The target was a DNA mimic protein DMP19 C-terminal domain-containing protein from Bacillota.

Target sequence: MNFIDKAYEQHLTGDDFLQAMSNIYAEPEVYKILNKYPTFVADVILIIDYDTALQMDGLDDVISGNLSSRYTEIVAALERCGAQQEASILKRAKELYNTNRDSYDEEYDAIFNQIALHNDYDGFWDIIRAYIDKNLH

Starting minibinder sequence: SRIDWYVNKLALQLLDKPDDPKEDRDYVKEKFSSLNLTEEEVDEAVEKIREAKKEIKENLEKFYSQ

Structure prediction before any mutation:
């Protein structure tokens, strides 16, 4: 029984469910079977990885680095959960990176300071917890 | 906590490398530089990484034995 099945069996909600999804790093083969679960489960796991990448590797990791291959999926997950401001900031950063690299480099710190990690981090996770509870019935 | 998420991800990144407390400590300091960890917190994170690597290896064995 994997960590997703355990979370459902234990009737976890809100932050408890969110914390349980971080077990993706302890059971990484679960990535291969995420399509067997409701879409919101994969969204939450991807948002956890987005946050971890910001903390460990910075905004560049999402825009041009290792996690950039998941950029479109990250934006979609943020939009589905209701984090429209975060999605908007990422879209602005990506567009700037693609069209005016000098401006991107110049504005990088300002953009990163607008990301939820540095601007209302608790409010960002309130949105994610509400998304979880909405989808759990 | 958020630190446990980062420790587990770092353990996954280091999974195939031998445990090396000195190198692992330097890597924790590098990856978590924005958290301003104390030396004690760095040492705790290194130990948690070692424990997490063991758990991940056990979970992989279980997964592929099913």
């Amino acid at each position: 029984m994997n960590f997703i099945d355990k979370a459902y069996e234990q009737h976890l909600t809100g932050d408890d469910f969110l914390q349980a999804m971080s077990n993706i790093y302890a059971e990484p083969e679960v990535y291969k079977i995420l399509n067997k679960y409701p879409t919101f489960v994969a969204d939450v796991i991807l948002i956890i990885d987005y946050d971890t990448a910001l903390q460990m590797d910075g905004l560049d990791d999402v825009i041009s680095g290792n996690l950039s291959s998941r950029y479109t999926e990250i934006v979609a997950a943020l939009e589905r959960c209701g984090a429209q401001q975060e999605a908007s900031i990422l879209k602005r950063a990506k567009e700037l990176y693609n069209t005016n690299r000098d401006s991107y480099d110049e504005e990088y710190d300002a953009i990163f300071n607008q990301i939820a990690l540095h601007n209302d981090y608790d409010g960002f996770w309130d949105i994610i917890r509400a998304y979880i509870d909405k989808n759990l019935h | 906590s958020r630190i446990d998420w980062y420790v587990n991800k770092l353990a996954l990144q280091l999974l195939d490398k031998p445990d090396d407390p000195k190198e692992d400590r330097d890597y924790v300091k590098e990856k978590f530089s924005s958290l301003n960890l104390t030396e004690e917190e760095v040492d705790e994170a290194v130990e948690k990484i070692r424990e997490a690597k063991k758990e991940i290896k056990e979970n992989l064995e279980k997964f592929y034995s099913q």

No binding measurements enter this account; every structure and outcome was predicted by computation.

The first mutant introduced Y6L and K31H into the starting binder, the initial parent sequence, and the predicted result was a setback. Binder Y6, in helix 1, had hydrogen-bonded to target D51 and Q55, while binder K31, in helix 2, had formed a salt bridge with target D57. Leucine lacks the hydroxyl and histidine is short and mostly uncharged, so either change could explain why the mutant could not be placed reliably.

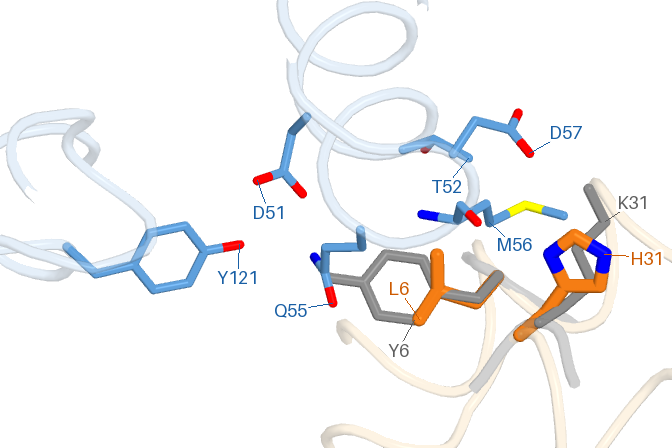
Y6L and K31H with target D51, T52, Q55, M56, D57 and Y121; old side chains are gray, new ones orange and target residues blue. In every panel, a dashed line is a polar contact in that particular model; only those that persist from model to model count as bonds in the text.

K31L, made alone, was expected to weaken binding greatly. No dependable binding mode emerged. The lysine had both rested against target M56 and paired with target D57. Leucine offers a nonpolar surface but no charge, which suggested that the salt bridge was an important anchor.

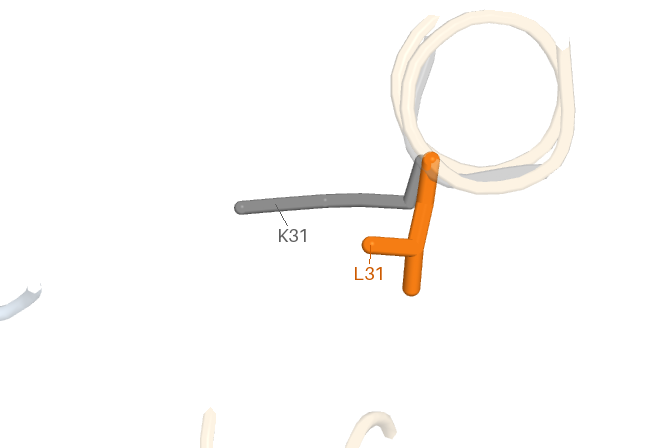
K31L, with the old binder overlaid on the new pose and no target residue near enough to draw.

With W5N and K31M, the binder was predicted to bind far less avidly, and its position became uncertain. Binder W5, in helix 1, had lain against target L18, Q19, S22, I48 and W125, a partly hydrophobic surface that a small, polar asparagine would probably cover poorly. The charge at binder position 31 was also removed, so the two effects could not be separated.

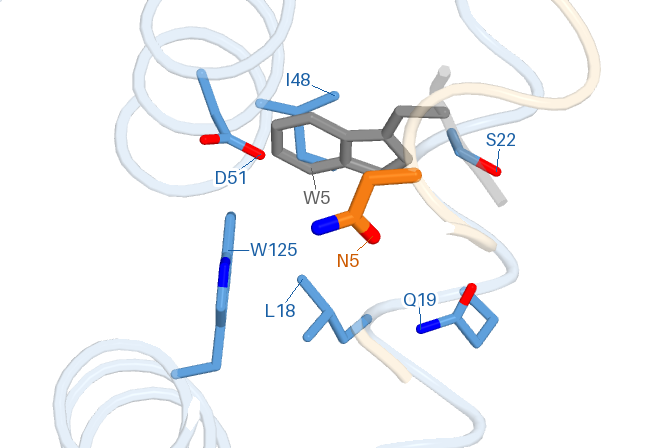
W5N with target L18, Q19, S22, I48, D51 and W125, the old binder overlaid on the new pose.

Our model estimated that L10F with K31M sharply diminished binding. Binder L10, in helix 1, and K31 had both touched target M56, and the mutant gave no trustworthy complex. Phenylalanine may have crowded this site, although loss of the lysine could have been sufficient.

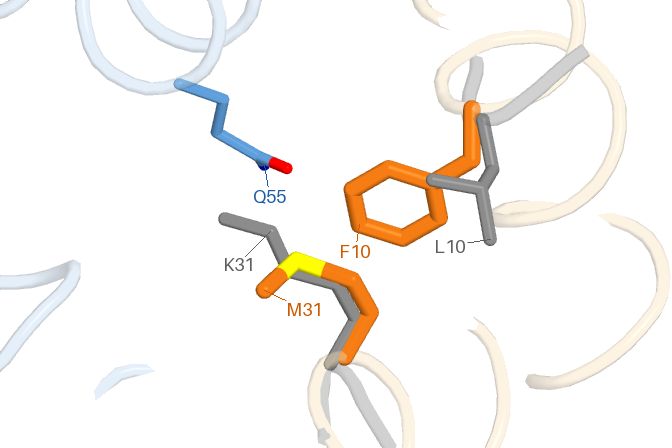
K31M and L10F with target Q55, the old binder overlaid on the new pose.

W5L, Q13D and L35F left the predicted hold on the target tighter, and this mutant became the parent sequence. Binder L5 lay against target S22 and Y25, giving up the hydrogen bonds of tryptophan to target Q19 and S22. Binder D13 (helix 1) and F35 (helix 2) made no lasting contact, and the salt bridge from binder K9 to target D49 disappeared. Although binder Y6 gained target M56 and binder I56 gained target P28, the contacts did not clearly explain the improvement.

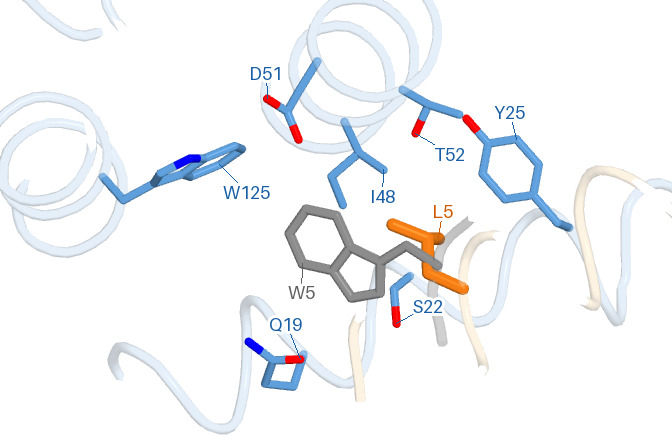
W5L with target Q19, S22, Y25, I48, D51, T52 and W125.

For F32L with F63Y, the computed verdict was an improvement, and both were carried forward. In helix 2, L32 reached target Q55 where phenylalanine had made no stable contact; in helix 3, Y63 lost the contacts of F63 with target E29 and K32. The binder shifted, bringing its L5 against target I48 and W125, with a backbone hydrogen bond to target Q19. This more hydrophobic setting may have suited leucine, but neither mutation could be credited alone.

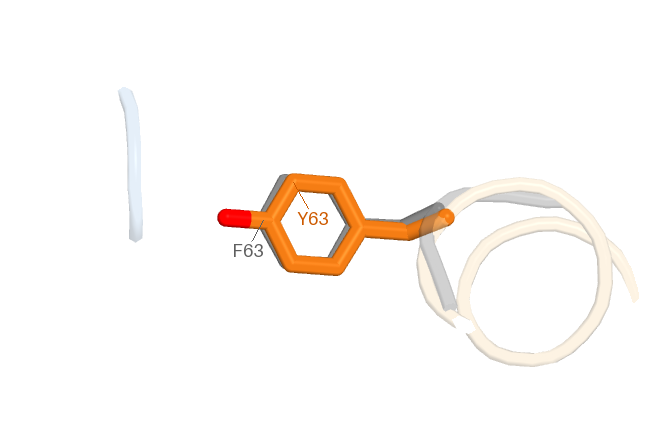
F63Y, with the old binder overlaid on the new pose and no target residue near enough to draw.

D13I was expected to leave binding about the same, and was not retained. The aspartate had only grazed target M56, and isoleucine found no consistent partner, as would fit a position at the margin of the interface.

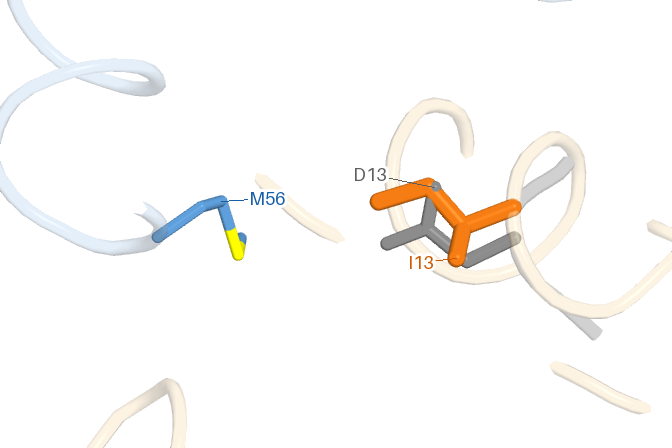
D13I beside target M56.

With D4F and N8M, both in helix 1, the modelled binder bound less avidly. Binder position 4 remained peripheral. Methionine lay against target N23, Y25 and A26, but gave up the hydrogen bonds of binder N8 to target N23 and the backbone of target S22. The added nonpolar bulk may have suited this polar edge poorly, and the parent sequence was kept.

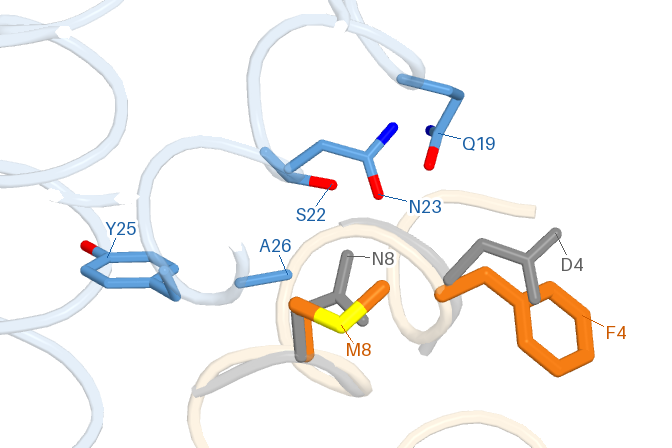
N8M and D4F with target Q19, S22, N23, Y25 and A26.

Our model estimated that N8S with S34F boosted binding, and the pair entered the parent sequence. Binder S8 also lacked the hydrogen bonds of asparagine, touching target Y25 instead, so those bonds appeared dispensable. In helix 2, position 34 exchanged a hydrogen bond to target Q55 for packing against target H118 and Y121. Contact among these rings was a plausible source of the gain, although the mutations were not tested separately.

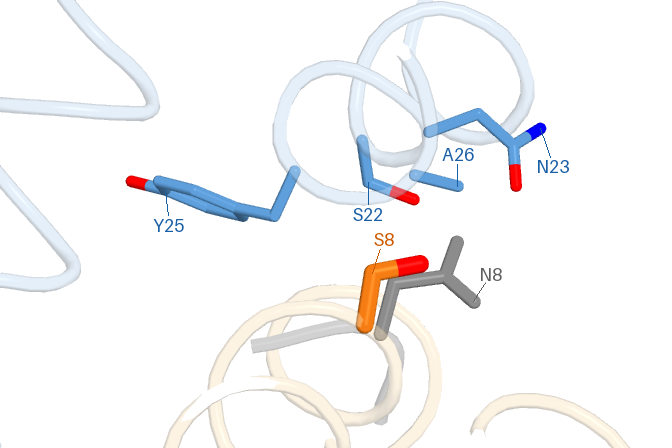
N8S with target S22, N23, Y25 and A26.

L32F, F35N and Y63F left the computed hold much looser than that of the parent sequence. Binder F35 had by now settled against target Y121, and asparagine lost this contact. Position 32 lost only a glancing contact with target M56, and position 63 still met target E29. Binder L5 also parted from target Q19 and W125. Removing the ring at position 35 may have unsettled the interface, but its share was unresolved.

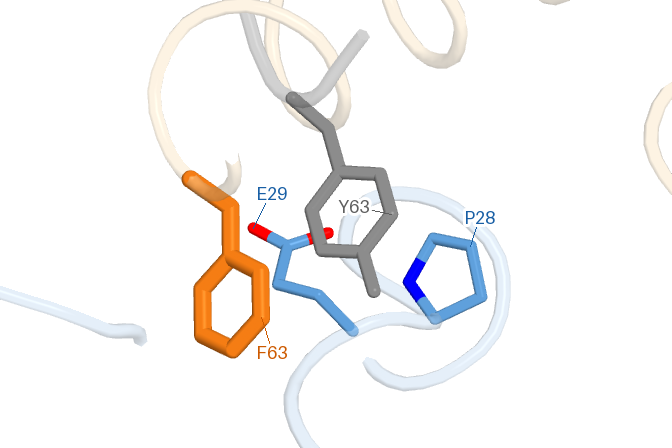
Y63F with target P28 and E29.

Taken together, D24F, F34N and E47K amounted to a predicted setback. Binder positions 24 (helix 2) and 47 (helix 3) had no regular target partner before or after. N34 merely brushed target Q55, making loss of the phenylalanine against target H118 and Y121 the likeliest cause.

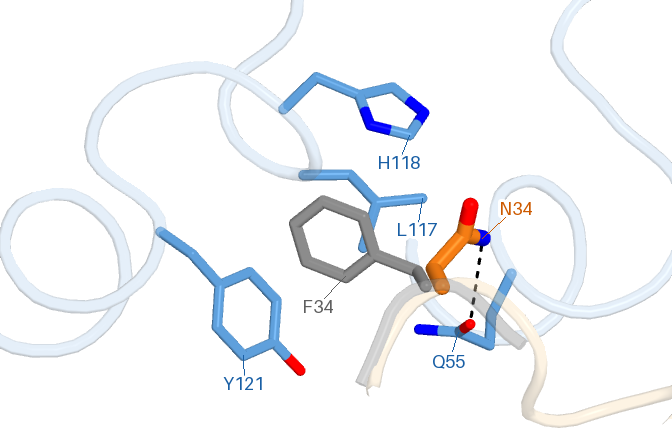
F34N with target Q55, L117, H118 and Y121.

The combination of S8N, F34N and Y63F was expected to weaken binding. Binder N8 recovered its hydrogen bond to target N23, while position 63 lost touch with target E29. This time binder N34 hydrogen-bonded to target Q55 and H118 and also met target L117. These polar contacts apparently did not make up for what was removed, consistent with a preference for an aromatic ring at position 34.

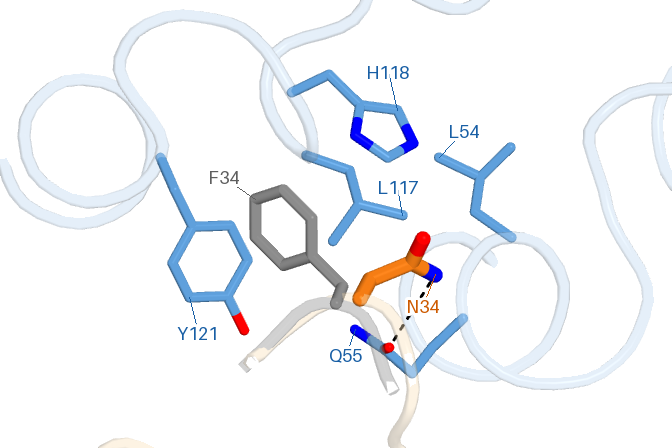
F34N with target L54, Q55, L117, H118 and Y121.

With Y6W, the binder was predicted to bind far less avidly, and no convincing placement was found. The tyrosine had hydrogen-bonded to target D51 and Y121 while fitting against target D51, T52, Q55 and M56. Tryptophan is larger and lacks the hydroxyl, so aromatic character alone seemed insufficient at this site.

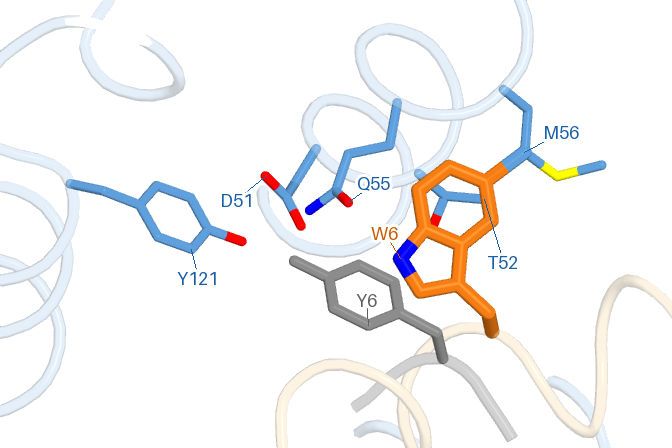
Y6W with target D51, T52, Q55, M56 and Y121.

Our model estimated that S8L with K31W greatly diminished binding. Binder position 8 moved its contact from target Y25 to A26. W31 still lay against target M56, but lost both the hydrogen bond to that residue's backbone and the salt bridge to target D57. As with K31L, nonpolar surface seemed a poor substitute for charge, though the bulkier L8 may have contributed.

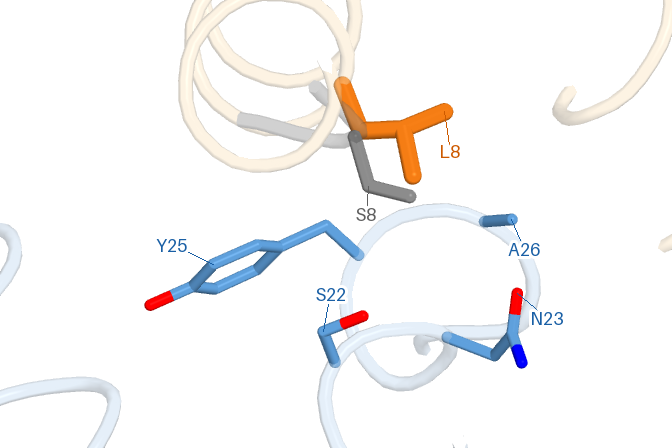
S8L with target S22, N23, Y25 and A26.

R2S and L60K left the modelled grip far looser. Binder R2, in the N-terminal loop, had leaned on target Y121, a contact the short serine did not keep. In helix 3, L60 had made no persistent contact, and K60 only skimmed target E29. These modest changes did not account for so large an effect.

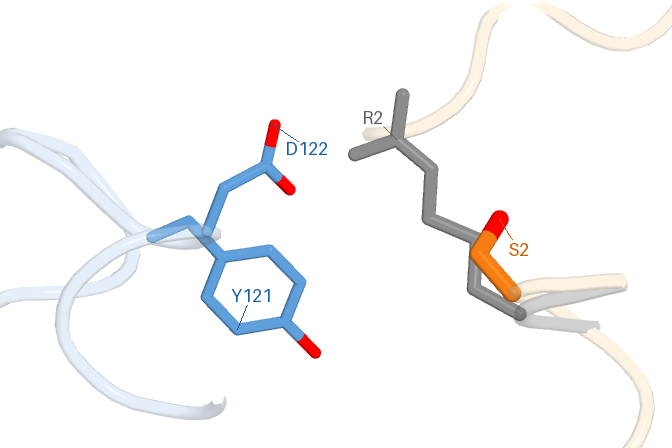
R2S with target Y121 and D122.

For L5K, L32Y and L60V, the prediction was a setback. Lysine gave up the contacts of binder L5 with target Q19 and W125, the binder shifted, and its Y6 lost the hydrogen bonds to target D51 and Y121. New contacts from Y32 to target M56 and from V60 to target P28 and E29 apparently did not compensate. A charged side chain was probably ill suited to the surface of target W125.

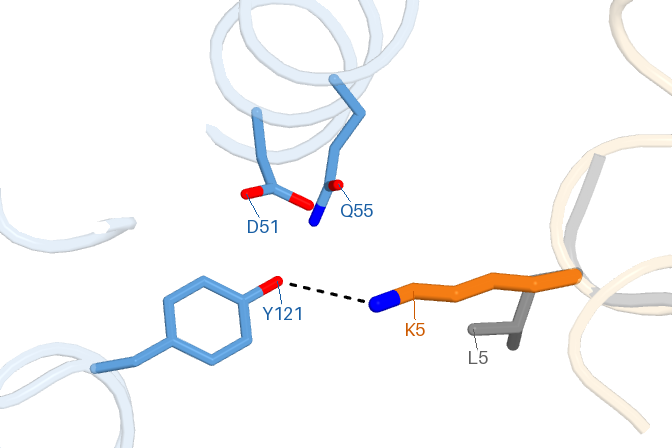
L5K with target D51, Q55 and Y121, the old binder overlaid on the new pose.

Y63R was expected to weaken binding. Arginine formed a salt bridge with target E29, against which the tyrosine had rested. Exposed ion pairs often yield little once the cost of shedding water is paid, which may explain why the parent sequence, with its ring, fared better.

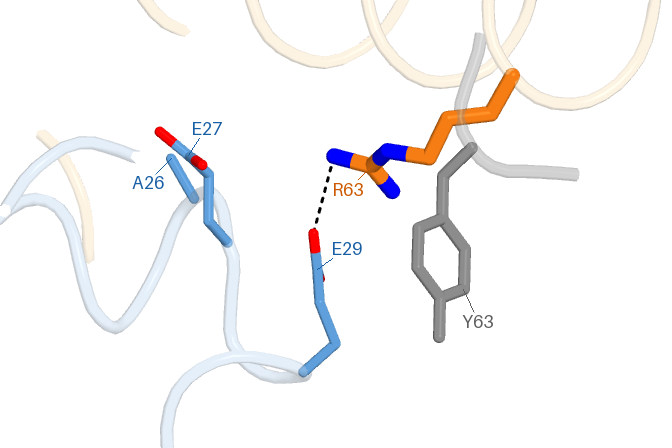
Y63R with target A26, E27 and E29, the old binder overlaid on the new pose.

With S65G, the binder was predicted to bind more avidly, and the mutation was adopted. Neither residue at this position in the C-terminal loop made sustained contact with the target, so direct contacts offered no explanation. Glycine may have given the end of helix 3 more freedom to settle.

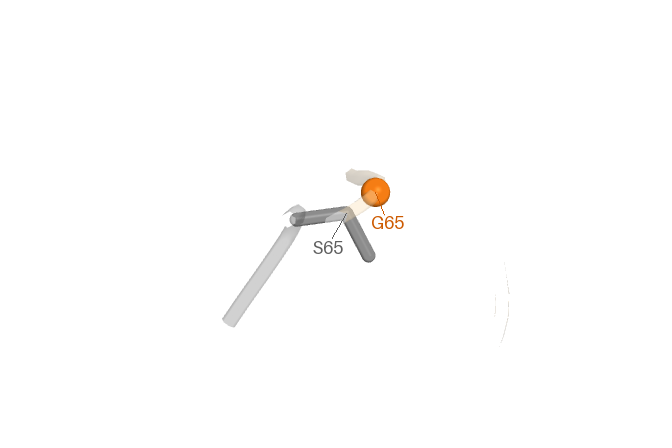
S65G, with no target residue near enough to draw.

This mutant was the best design overall, carrying W5L, N8S, Q13D, F32L, S34F, L35F, F63Y and S65G. It was predicted to bind far better than the starting binder, and its interface was modelled with confidence.

Final sequence: SRIDLYVSKLALDLLDKPDDPKEDRDYVKEKLSFFNLTEEEVDEAVEKIREAKKEIKENLEKYYGQ

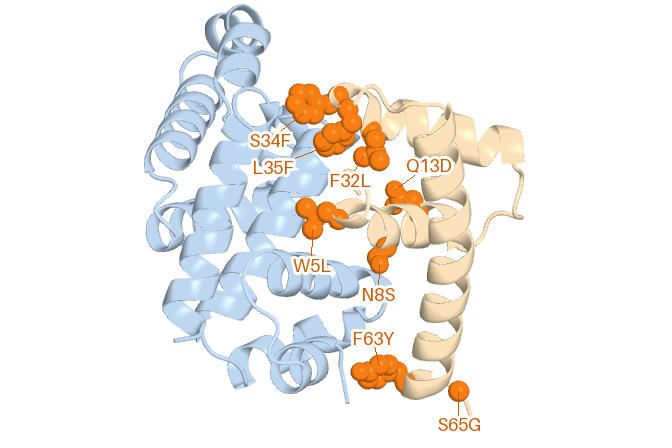
The whole final complex, with the target pale blue, the binder pale orange and side chains that differ from the start as orange spheres.

The predictions favored two binder anchors above all: a tyrosine at position 6, hydrogen-bonded to target D51 and Y121, and a lysine at position 31, lying across target M56 to pair with target D57. Around them, binder K9 and L10 covered target M56. On the less direct evidence of combined mutations, the predictions also favored leucine at binder position 5 against target Q19 and W125, a small serine at 8 beside target Y25, and phenylalanines at 34 and 35 on the patch formed by target H118 and Y121. In helix 3, binder I56, N59, K62, Y63 and Y64 engaged target A26, E27 and E29, with tyrosine preferred to arginine at 63 and glycine to serine just beyond, at 65.

The changes to avoid, by the same predictions, were replacing either anchor and, more tentatively, placing polar residues at binder positions 5, 34 or 35, adding nonpolar bulk at 8, or combining R2S with L60K. An extra hydrogen bond or salt bridge was no assurance of stronger predicted binding, particularly where it displaced an aromatic ring.